# A two-helix minibinder against ribosomal protein bS6

## The starting design

The target is bS6, a protein of the small ribosomal subunit, here from Actinomycetota. All structures and outcomes on this page come from computation, and none has been measured in an experiment.

Target sequence: MMIGYEILLMLDPELPDDRQEEIVARVREGIEGSGGSWGAHDVWGRRRLAYEIDHKAEGVYHLLTFDAEPEALAEVSRVLKITDGVMRHLAVKRTEATGPARPLETRVEHRQDSEDQATPVG

Starting binder, 63 residues: SREEHEESVRTAFEFLADYSSLVIEAAEAGDDRALKEHLRFLITVIRMTVSALEEFLDYLESQ

Predicted starting complex, target first:
């Protein structure tokens, strides 16, 4: 029942770093507390934009990846909607980056040519 | 619910607008480092948007 999910967070850039980490830690705790498995936390956040863009001058963006049951994702998403400092979030199932869910079955022929370039090498 | 799916799609499009603007800005400035980074982010946002759309379609088909 574990499904791969991604959450993209846009946080208020005026939040202290500690507060940003607390928000992410609560997501992680919610996922792990429900039996899920934490994946990664990529900080996309540019600390400030070199120049203003049409909508907002800045935001701090975090990409979170994890495996969880759908109910755990729904609860985490609900909490994020009411969390001060979370300006936006998008929670979706993680589809494979190459399209088909299991590209390994369609990429077997290249194992001989490229030394398993398409096989996950870590 | 339908409203939750509509909200997710709207949010995905808002992220798309943000990162599309960042890509265009970096390209016009000739800032290749920013351009590469923003392109990677935009590609991810596009994948997440497709996922949100598929979830919404699945919801509509389950009505």
């Amino acid at each position: 029942m574990m499904i791969g999910y991604e959450i993209l967070l846009m946080l208020d850039p005026e939040l202290p770093d500690d507060r940003q980490e607390e928000i992410v830690a609560r997501v992680r705790e919610g996922i792990e507390g429900s039996g899920g498995s934490w994946g990664a936390h990529d900080v996309w956040g540019r600390r400030r934009l070199a120049y203003e863009i049409d909508h907002k001058a800045e935001g701090v963006y975090h990409l979170l990846t994890f495996d969880a049951e759908p109910e755990a994702l729904a609860e985490v998403s609900r909490v994020l909607k009411i969390t001060d400092g979370v300006m936006r979030h998008l929670a979706v199932k993680r589809t494979e980056a190459t399209g088909p869910a299991r590209p390994l079955e369609t990429r077997v022929e290249h194992r001989q040519d490229s030394e398993d370039q398409a096989t996950p090498v870590g | 619910s339908r409203e939750e799916h509509e909200e997710s799609v709207r949010t995905a499009f808002e992220f798309l607008a943000d990162y599309s603007s960042l890509v265009i800005e970096a390209a016009e400035a000739g800032d290749d480092r920013a351009l590469k980074e923003h392109l990677r982010f935009l590609i991810t946002v596009i994948r997440m948007t497709v996922s949100a759309l598929e979830e919404f379609l699945d919801y509509l088909e389950s009505q």

The binder lays two helices across the target's β-sheet. From helix 1, F15 sits among target L8, M10, Y61, R88, H89 and L90, while Y19 rests against target W44 and Y61. From helix 2, M48 lies over target E6, I7, L8, L90 and V92, and F41, T44 and V45 gather around target W44. Salt bridges ring these contacts: binder E7 pairs with target K81, binder E14 and D18 with target R88, binder R47 with target E6, and binder E55 with target K93.

Each round changes the binder and compares the result with the current lead, which is at first the starting design.

## The central patch of the sheet

Round 1 tries M48L/E55K, which is predicted to bind worse than the starting design. Leucine still reaches target E6, L8 and V92, but loses the methionine's contacts with I7 and L90. At binder position 55, lysine replaces a glutamate that paired with target K93 and finds no lasting partner. Either the shorter reach or the reversed charge could be responsible.

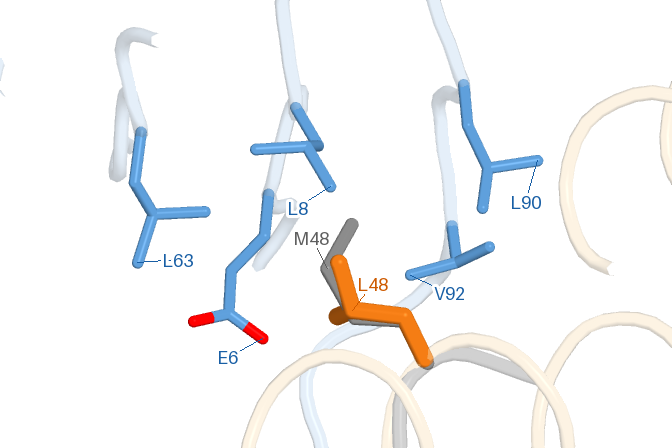
M48L near target E6, L8, L63, L90 and V92, with the old binder laid onto the new pose; in the close-ups the old side chain is gray, the new one orange and target residues blue. Only one of the repeated predictions is pictured each time, with dashes for its possible hydrogen bonds; some don't hold up in repeat predictions, and the text doesn't count them.

In round 2, F15L comes out behind in the prediction. Of the broad pocket that phenylalanine occupied, leucine touches only target L90, and binder E14 also stops packing against target R88. Leucine is hydrophobic too, so the likely problem is that it lacks the size and flat face to span this pocket.

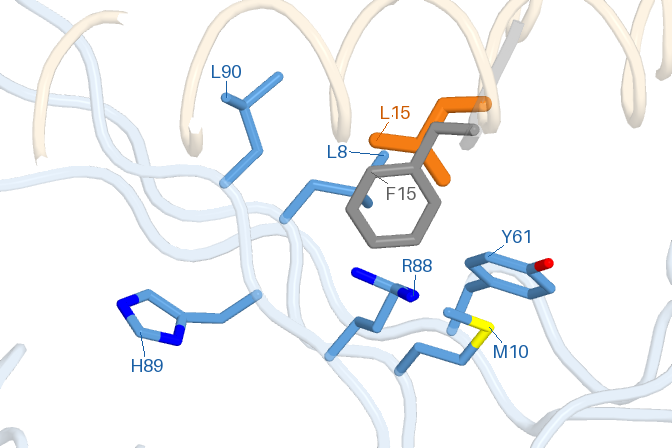
F15L with target L8, M10, Y61, R88, H89 and L90.

Round 3, M48R, is predicted to bind far more weakly. The variant has no reliable modelled placement, so its contacts cannot be read. The methionine covered a mostly nonpolar surface, including target L8, L90 and V92, and burying a charge there is probably costly even with target E6 nearby.

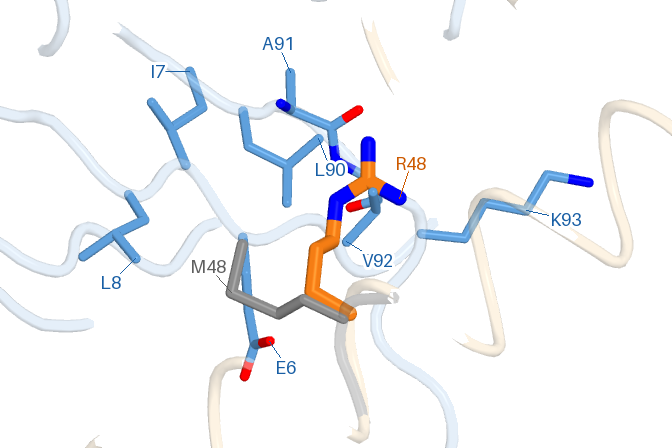
M48R laid onto the earlier design's pose, with target E6, I7, L8, L90, A91, V92 and K93.

F15W/R47S, in round 4, is predicted to bind worse. Tryptophan keeps the phenylalanine's contacts and adds a hydrogen bond to target Y61, while serine gives up the salt bridge from binder R47 to target E6. Binder Y19 and T44 leave target W44, and binder L22 and E25 pick up target R48. The larger ring may shift the helices, but its effect cannot be separated from the lost charge pair.

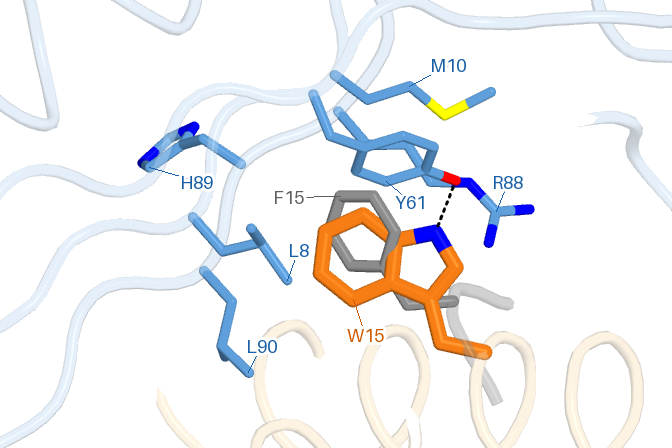
F15W with target L8, M10, Y61, R88, H89 and L90.

Round 5 brings A12H/Y19V, which falls far behind in the prediction. Where this variant would sit is too uncertain to describe. In the current lead, the small A12 fits against target L90 and the Y19 ring lies on target W44 and Y61. Histidine may crowd the first site, and valine may leave a gap at the second.

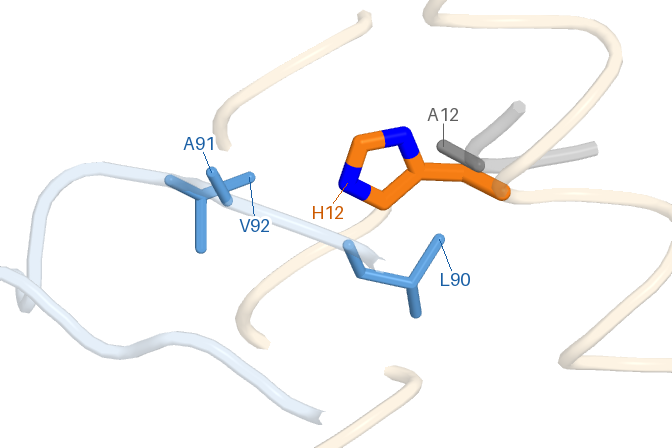
A12H with target L90, A91 and V92.

For round 6, L22K/M48F, predicted binding is much weaker. Binder position 22 stays marginal, grazing target R48 instead of L49. Phenylalanine keeps all of the methionine's partners and adds target L63, but binder A12 loses target L90 and binder V45 loses target W44. A rigid ring might prop the helices away from the sheet, though the contacts alone do not explain so large a drop. The starting design remains the current lead.

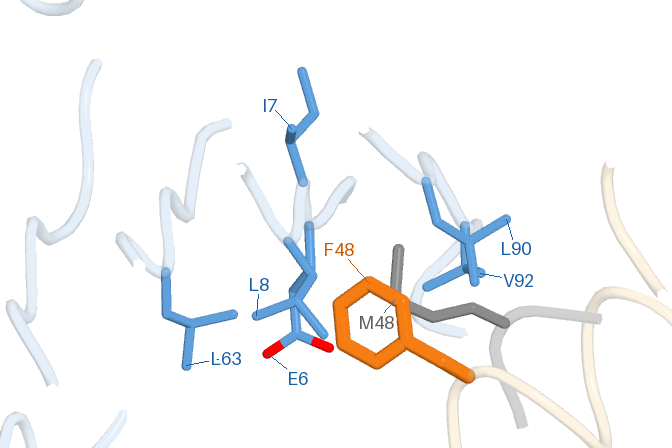
M48F with target E6, I7, L8, L63, L90 and V92.

## The loop and the charged rim

Round 7 tests D18P, and it is predicted to bind more weakly. The aspartate made a hydrogen bond to target Y61 and a salt bridge with target R88. Proline makes neither and lies against the target loop at L49, A50 and Y51, while binder Y19 and V45 come off target W44. Proline also lacks the backbone NH that a helix needs, so distortion may add to the loss of polar contacts.

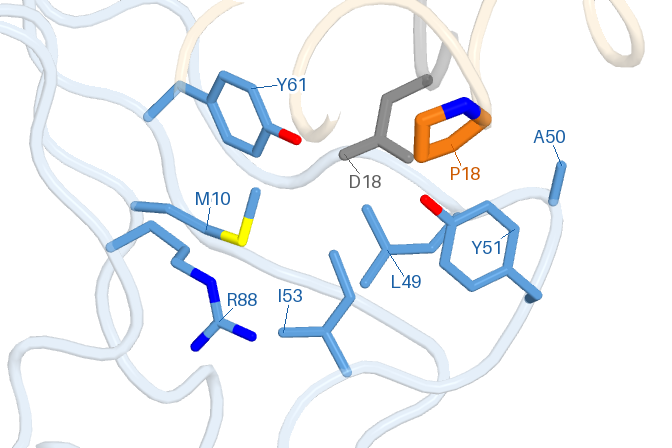
D18P with target M10, L49, A50, Y51, I53, Y61 and R88.

Round 8 tests E4D, and it is predicted to bind more tightly. The glutamate had no consistent partner, whereas aspartate forms a salt bridge with target K81, and binder T11 now packs against target R88. The charge is unchanged, so the shorter, less mobile side chain probably just positions it better. This design becomes the current lead.

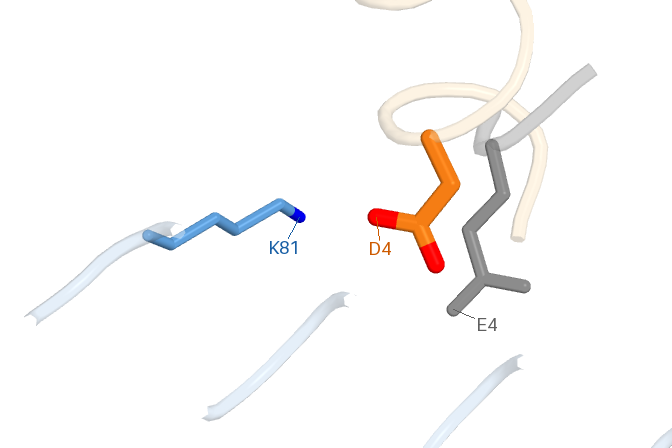
E4D with target K81.

In round 9, F41S/A52P leaves the prediction about level. Serine still touches target W44, which suggests that binder position 41 can do without a ring. Proline sits more fully on target V92 than alanine did, but binder S51 and E55 lose a hydrogen bond and a packing contact, respectively, with target K93. Gains and losses may cancel, and neither change is kept.

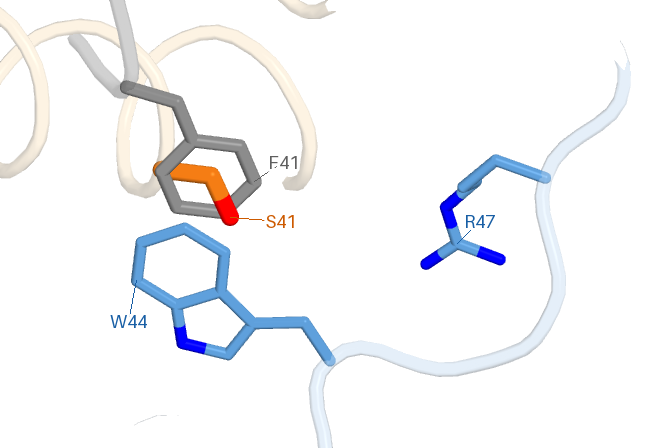
F41S with target W44 and R47.

E7L, in round 10, comes out behind in the prediction. The glutamate's salt bridge to target K81 gives way to a glancing contact, and binder E14 loses a backbone hydrogen bond with target R88. Even with binder D4 present, this edge appears to benefit from a second acid.

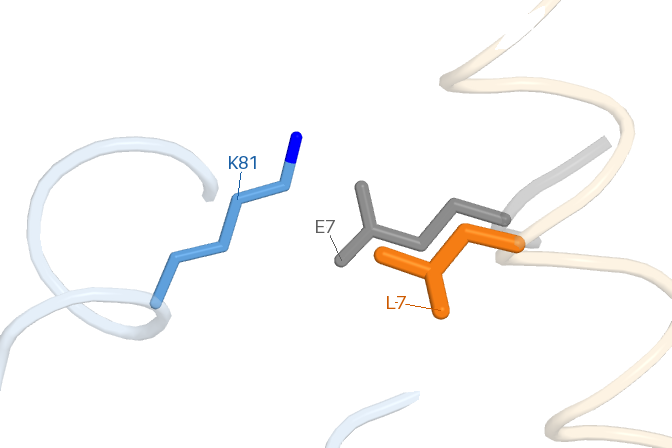
E7L with target K81.

With E25D/F41E, round 11 comes out ahead in the prediction. Binder position 25 trades its contacts with target A50 for a salt bridge to target R48. Binder E41 stays on target W44 and adds a salt bridge to target R47, while binder D18 gains a hydrogen bond to the backbone of target A50. Acids plausibly suit these neighbouring arginines, although neither change is tested alone. Both pass into the current lead.

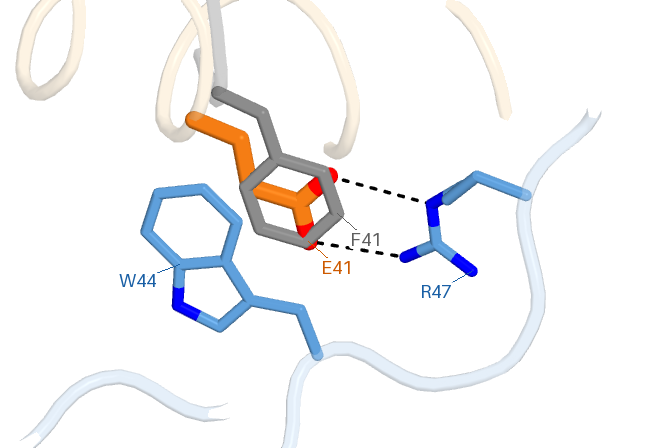
F41E with target W44 and R47.

## Around target Y61

Round 12, F15Y, is predicted to bind better. The ring keeps its place among target L8, M10, Y61, R88 and L90, and the new hydroxyl offers a hydrogen bond to the backbone of target L8. A polar group in a nonpolar pocket usually pays only if it finds a partner, as this one appears to. Y15 is carried forward.

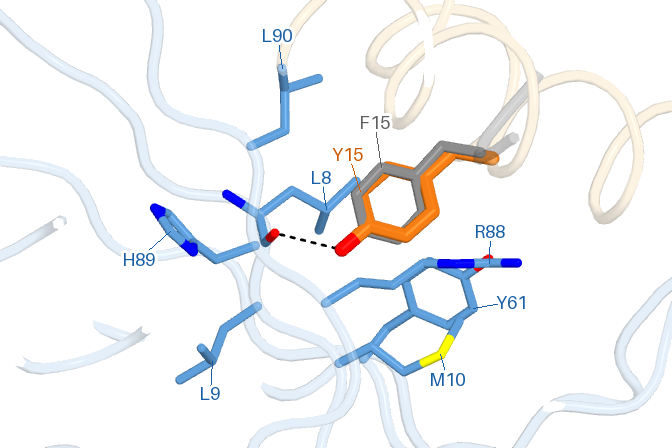
F15Y with target L8, L9, M10, Y61, R88, H89 and L90.

Round 13 combines D18N/Y19F, and predicted binding tightens. Asparagine gives up the salt bridge to target R88 but still packs on L49 and hydrogen-bonds to Y61 and the A50 backbone. Phenylalanine loses a hydrogen bond to target R47 while keeping the ring against W44, R47 and Y61. Binder E14 gains contact with target I53. Neutral, less polar groups may be easier to bury here, but the contacts do not clearly account for the gain. The pair joins the current lead.

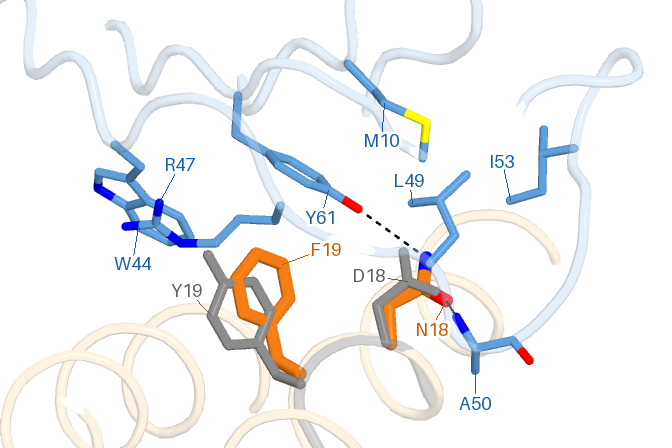
D18N/Y19F with target M10, W44, R47, L49, A50, I53 and Y61.

## Target W44, R47 and the adjoining loop

S8A/E37Q, in round 14, makes little difference to the prediction. Binder position 8 only brushes target L90 as either residue. Glutamine drops the salt bridge from binder E37 to target R47, which seems dispensable, perhaps because binder E41 also pairs with that arginine. The current lead stays.

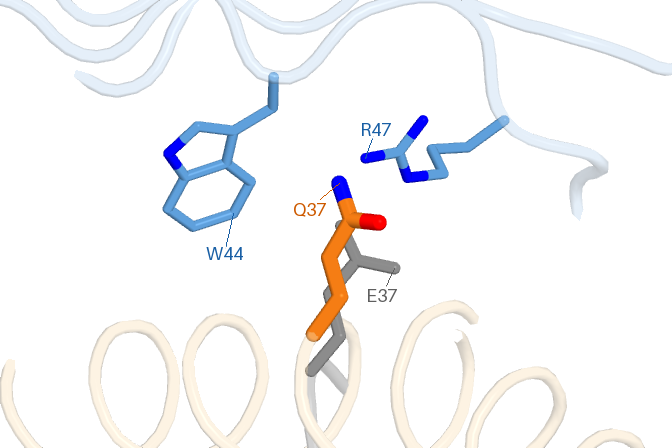
E37Q with target W44 and R47.

Round 15, N18Q/T44E, is predicted to bind about as well as the current lead. Glutamine keeps the hydrogen bond to the target A50 backbone and reaches Y51, but loses the bond to Y61. Binder E44 adds target L63 to its W44 contact while bringing a negative charge close to target E6. These effects may offset one another, and the pair is set aside.

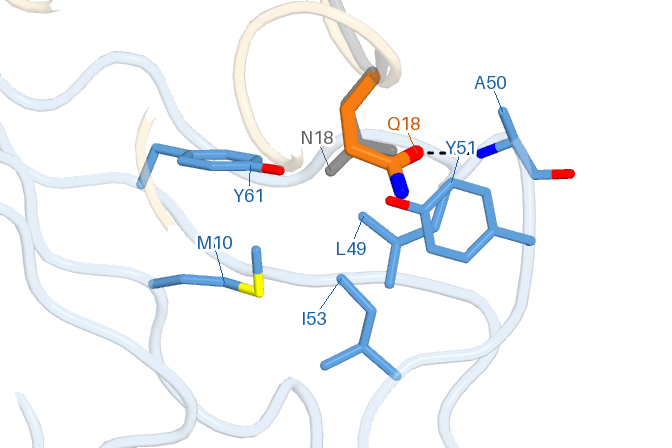
N18Q with target M10, L49, A50, Y51, I53 and Y61.

In round 16, N18W is predicted to bind worse. Tryptophan packs against target M10, L49, Y51 and A57, but the hydrogen bonds to A50 and Y61 are gone. Binder L22 and D25 also lose hold of target R48. As with proline earlier, nonpolar contact with the loop does not seem to replace a well-placed polar group.

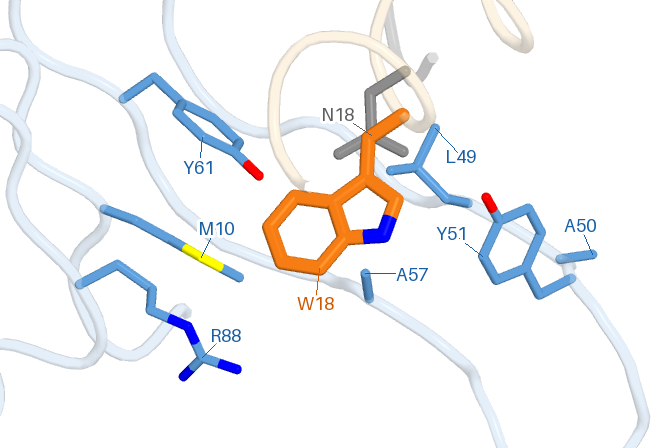
N18W with target M10, L49, A50, Y51, A57, Y61 and R88.

Round 17 tries T44R, with an essentially unchanged prediction. Arginine stays on target W44, reaches L63 and forms a salt bridge with E6, while binder E14 loses target I53 and binder F19 loses target R47. Neither charge tried at binder position 44 shifts the outcome much, so pairing with E6 from here seems to matter little. Threonine stays.

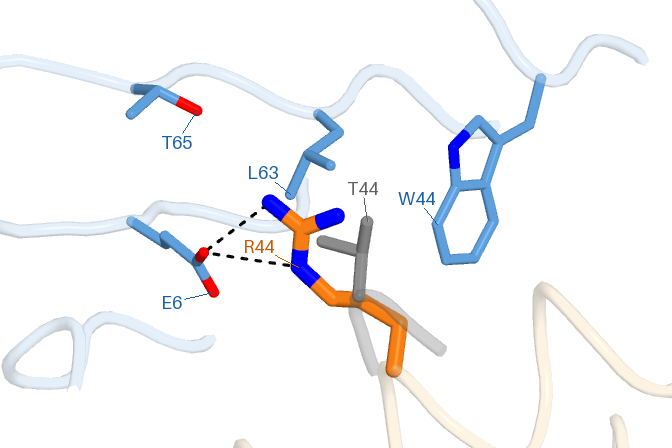
T44R with target E6, W44, L63 and T65.

E37D/E41P, in round 18, also comes out roughly even in the prediction. Binder D37 keeps the salt bridge to target R47 and adds a hydrogen bond involving the backbone. Proline holds the contact with target W44 but gives up the glutamate's salt bridge, and binder H38 gains a hydrogen bond to R47. The neighbours may be compensating, and neither change is adopted.

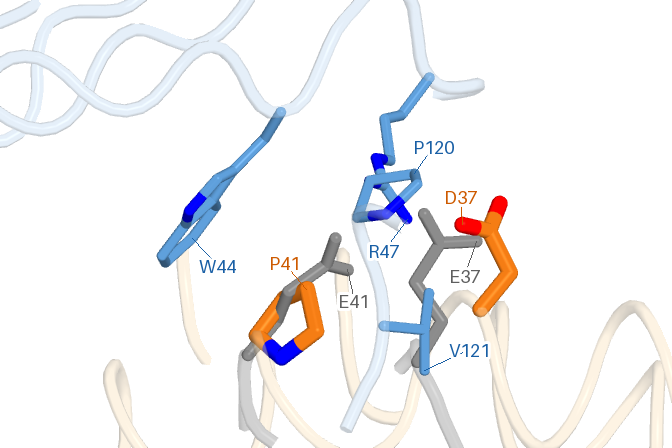
E37D/E41P with target W44, R47, P120 and V121.

## The resulting complex

The best design overall is the one from round 13, carrying E4D/F15Y/D18N/Y19F/E25D/F41E. It is predicted to bind far better than the starting design, and its interface is modelled with confidence.

Final binder: SREDHEESVRTAFEYLANFSSLVIDAAEAGDDRALKEHLRELITVIRMTVSALEEFLDYLESQ

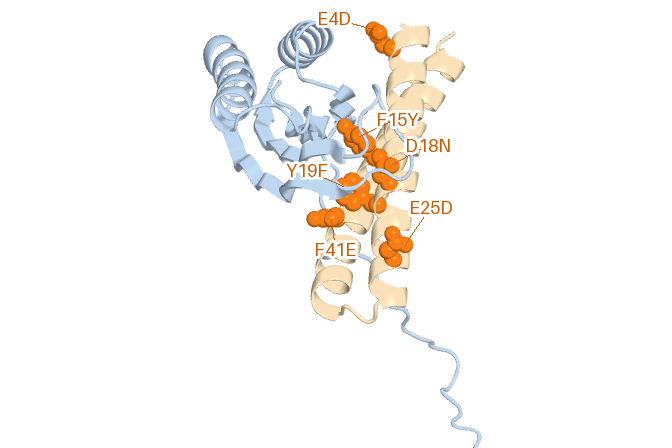
The whole final complex, with the target pale blue, the binder pale orange and the side chains that differ from the start as orange spheres.

## What bS6 wants from a binder

The predictions favor a well-fitted core on the sheet. Binder position 15 does best as tyrosine, which fills the pocket around target M10, Y61 and L90 and bonds to the L8 backbone. Methionine is favored at binder position 48, over target L8, L90 and V92, though only arginine is tested there in isolation. A small residue at binder position 12 and an aromatic ring at 19 also look worth keeping, on the evidence of their joint replacement.

Beside the target loop, the predictions favor a modest polar side chain at binder position 18, such as asparagine, that can hydrogen-bond to target A50 and Y61. On the rim they favor acids: binder D4 and E7 facing target K81 and, less certainly, binder D25 and E41 facing target R48 and R47. Binder positions 8, 37, 41 and 44 appear fairly tolerant.

The predictions argue against leucine at binder position 15, arginine at 48, proline or tryptophan at 18, and trading the acid at 7 for a nonpolar residue. Extra bulk or an additional contact does not by itself bring better predicted binding, especially when neighbouring residues lose their hold.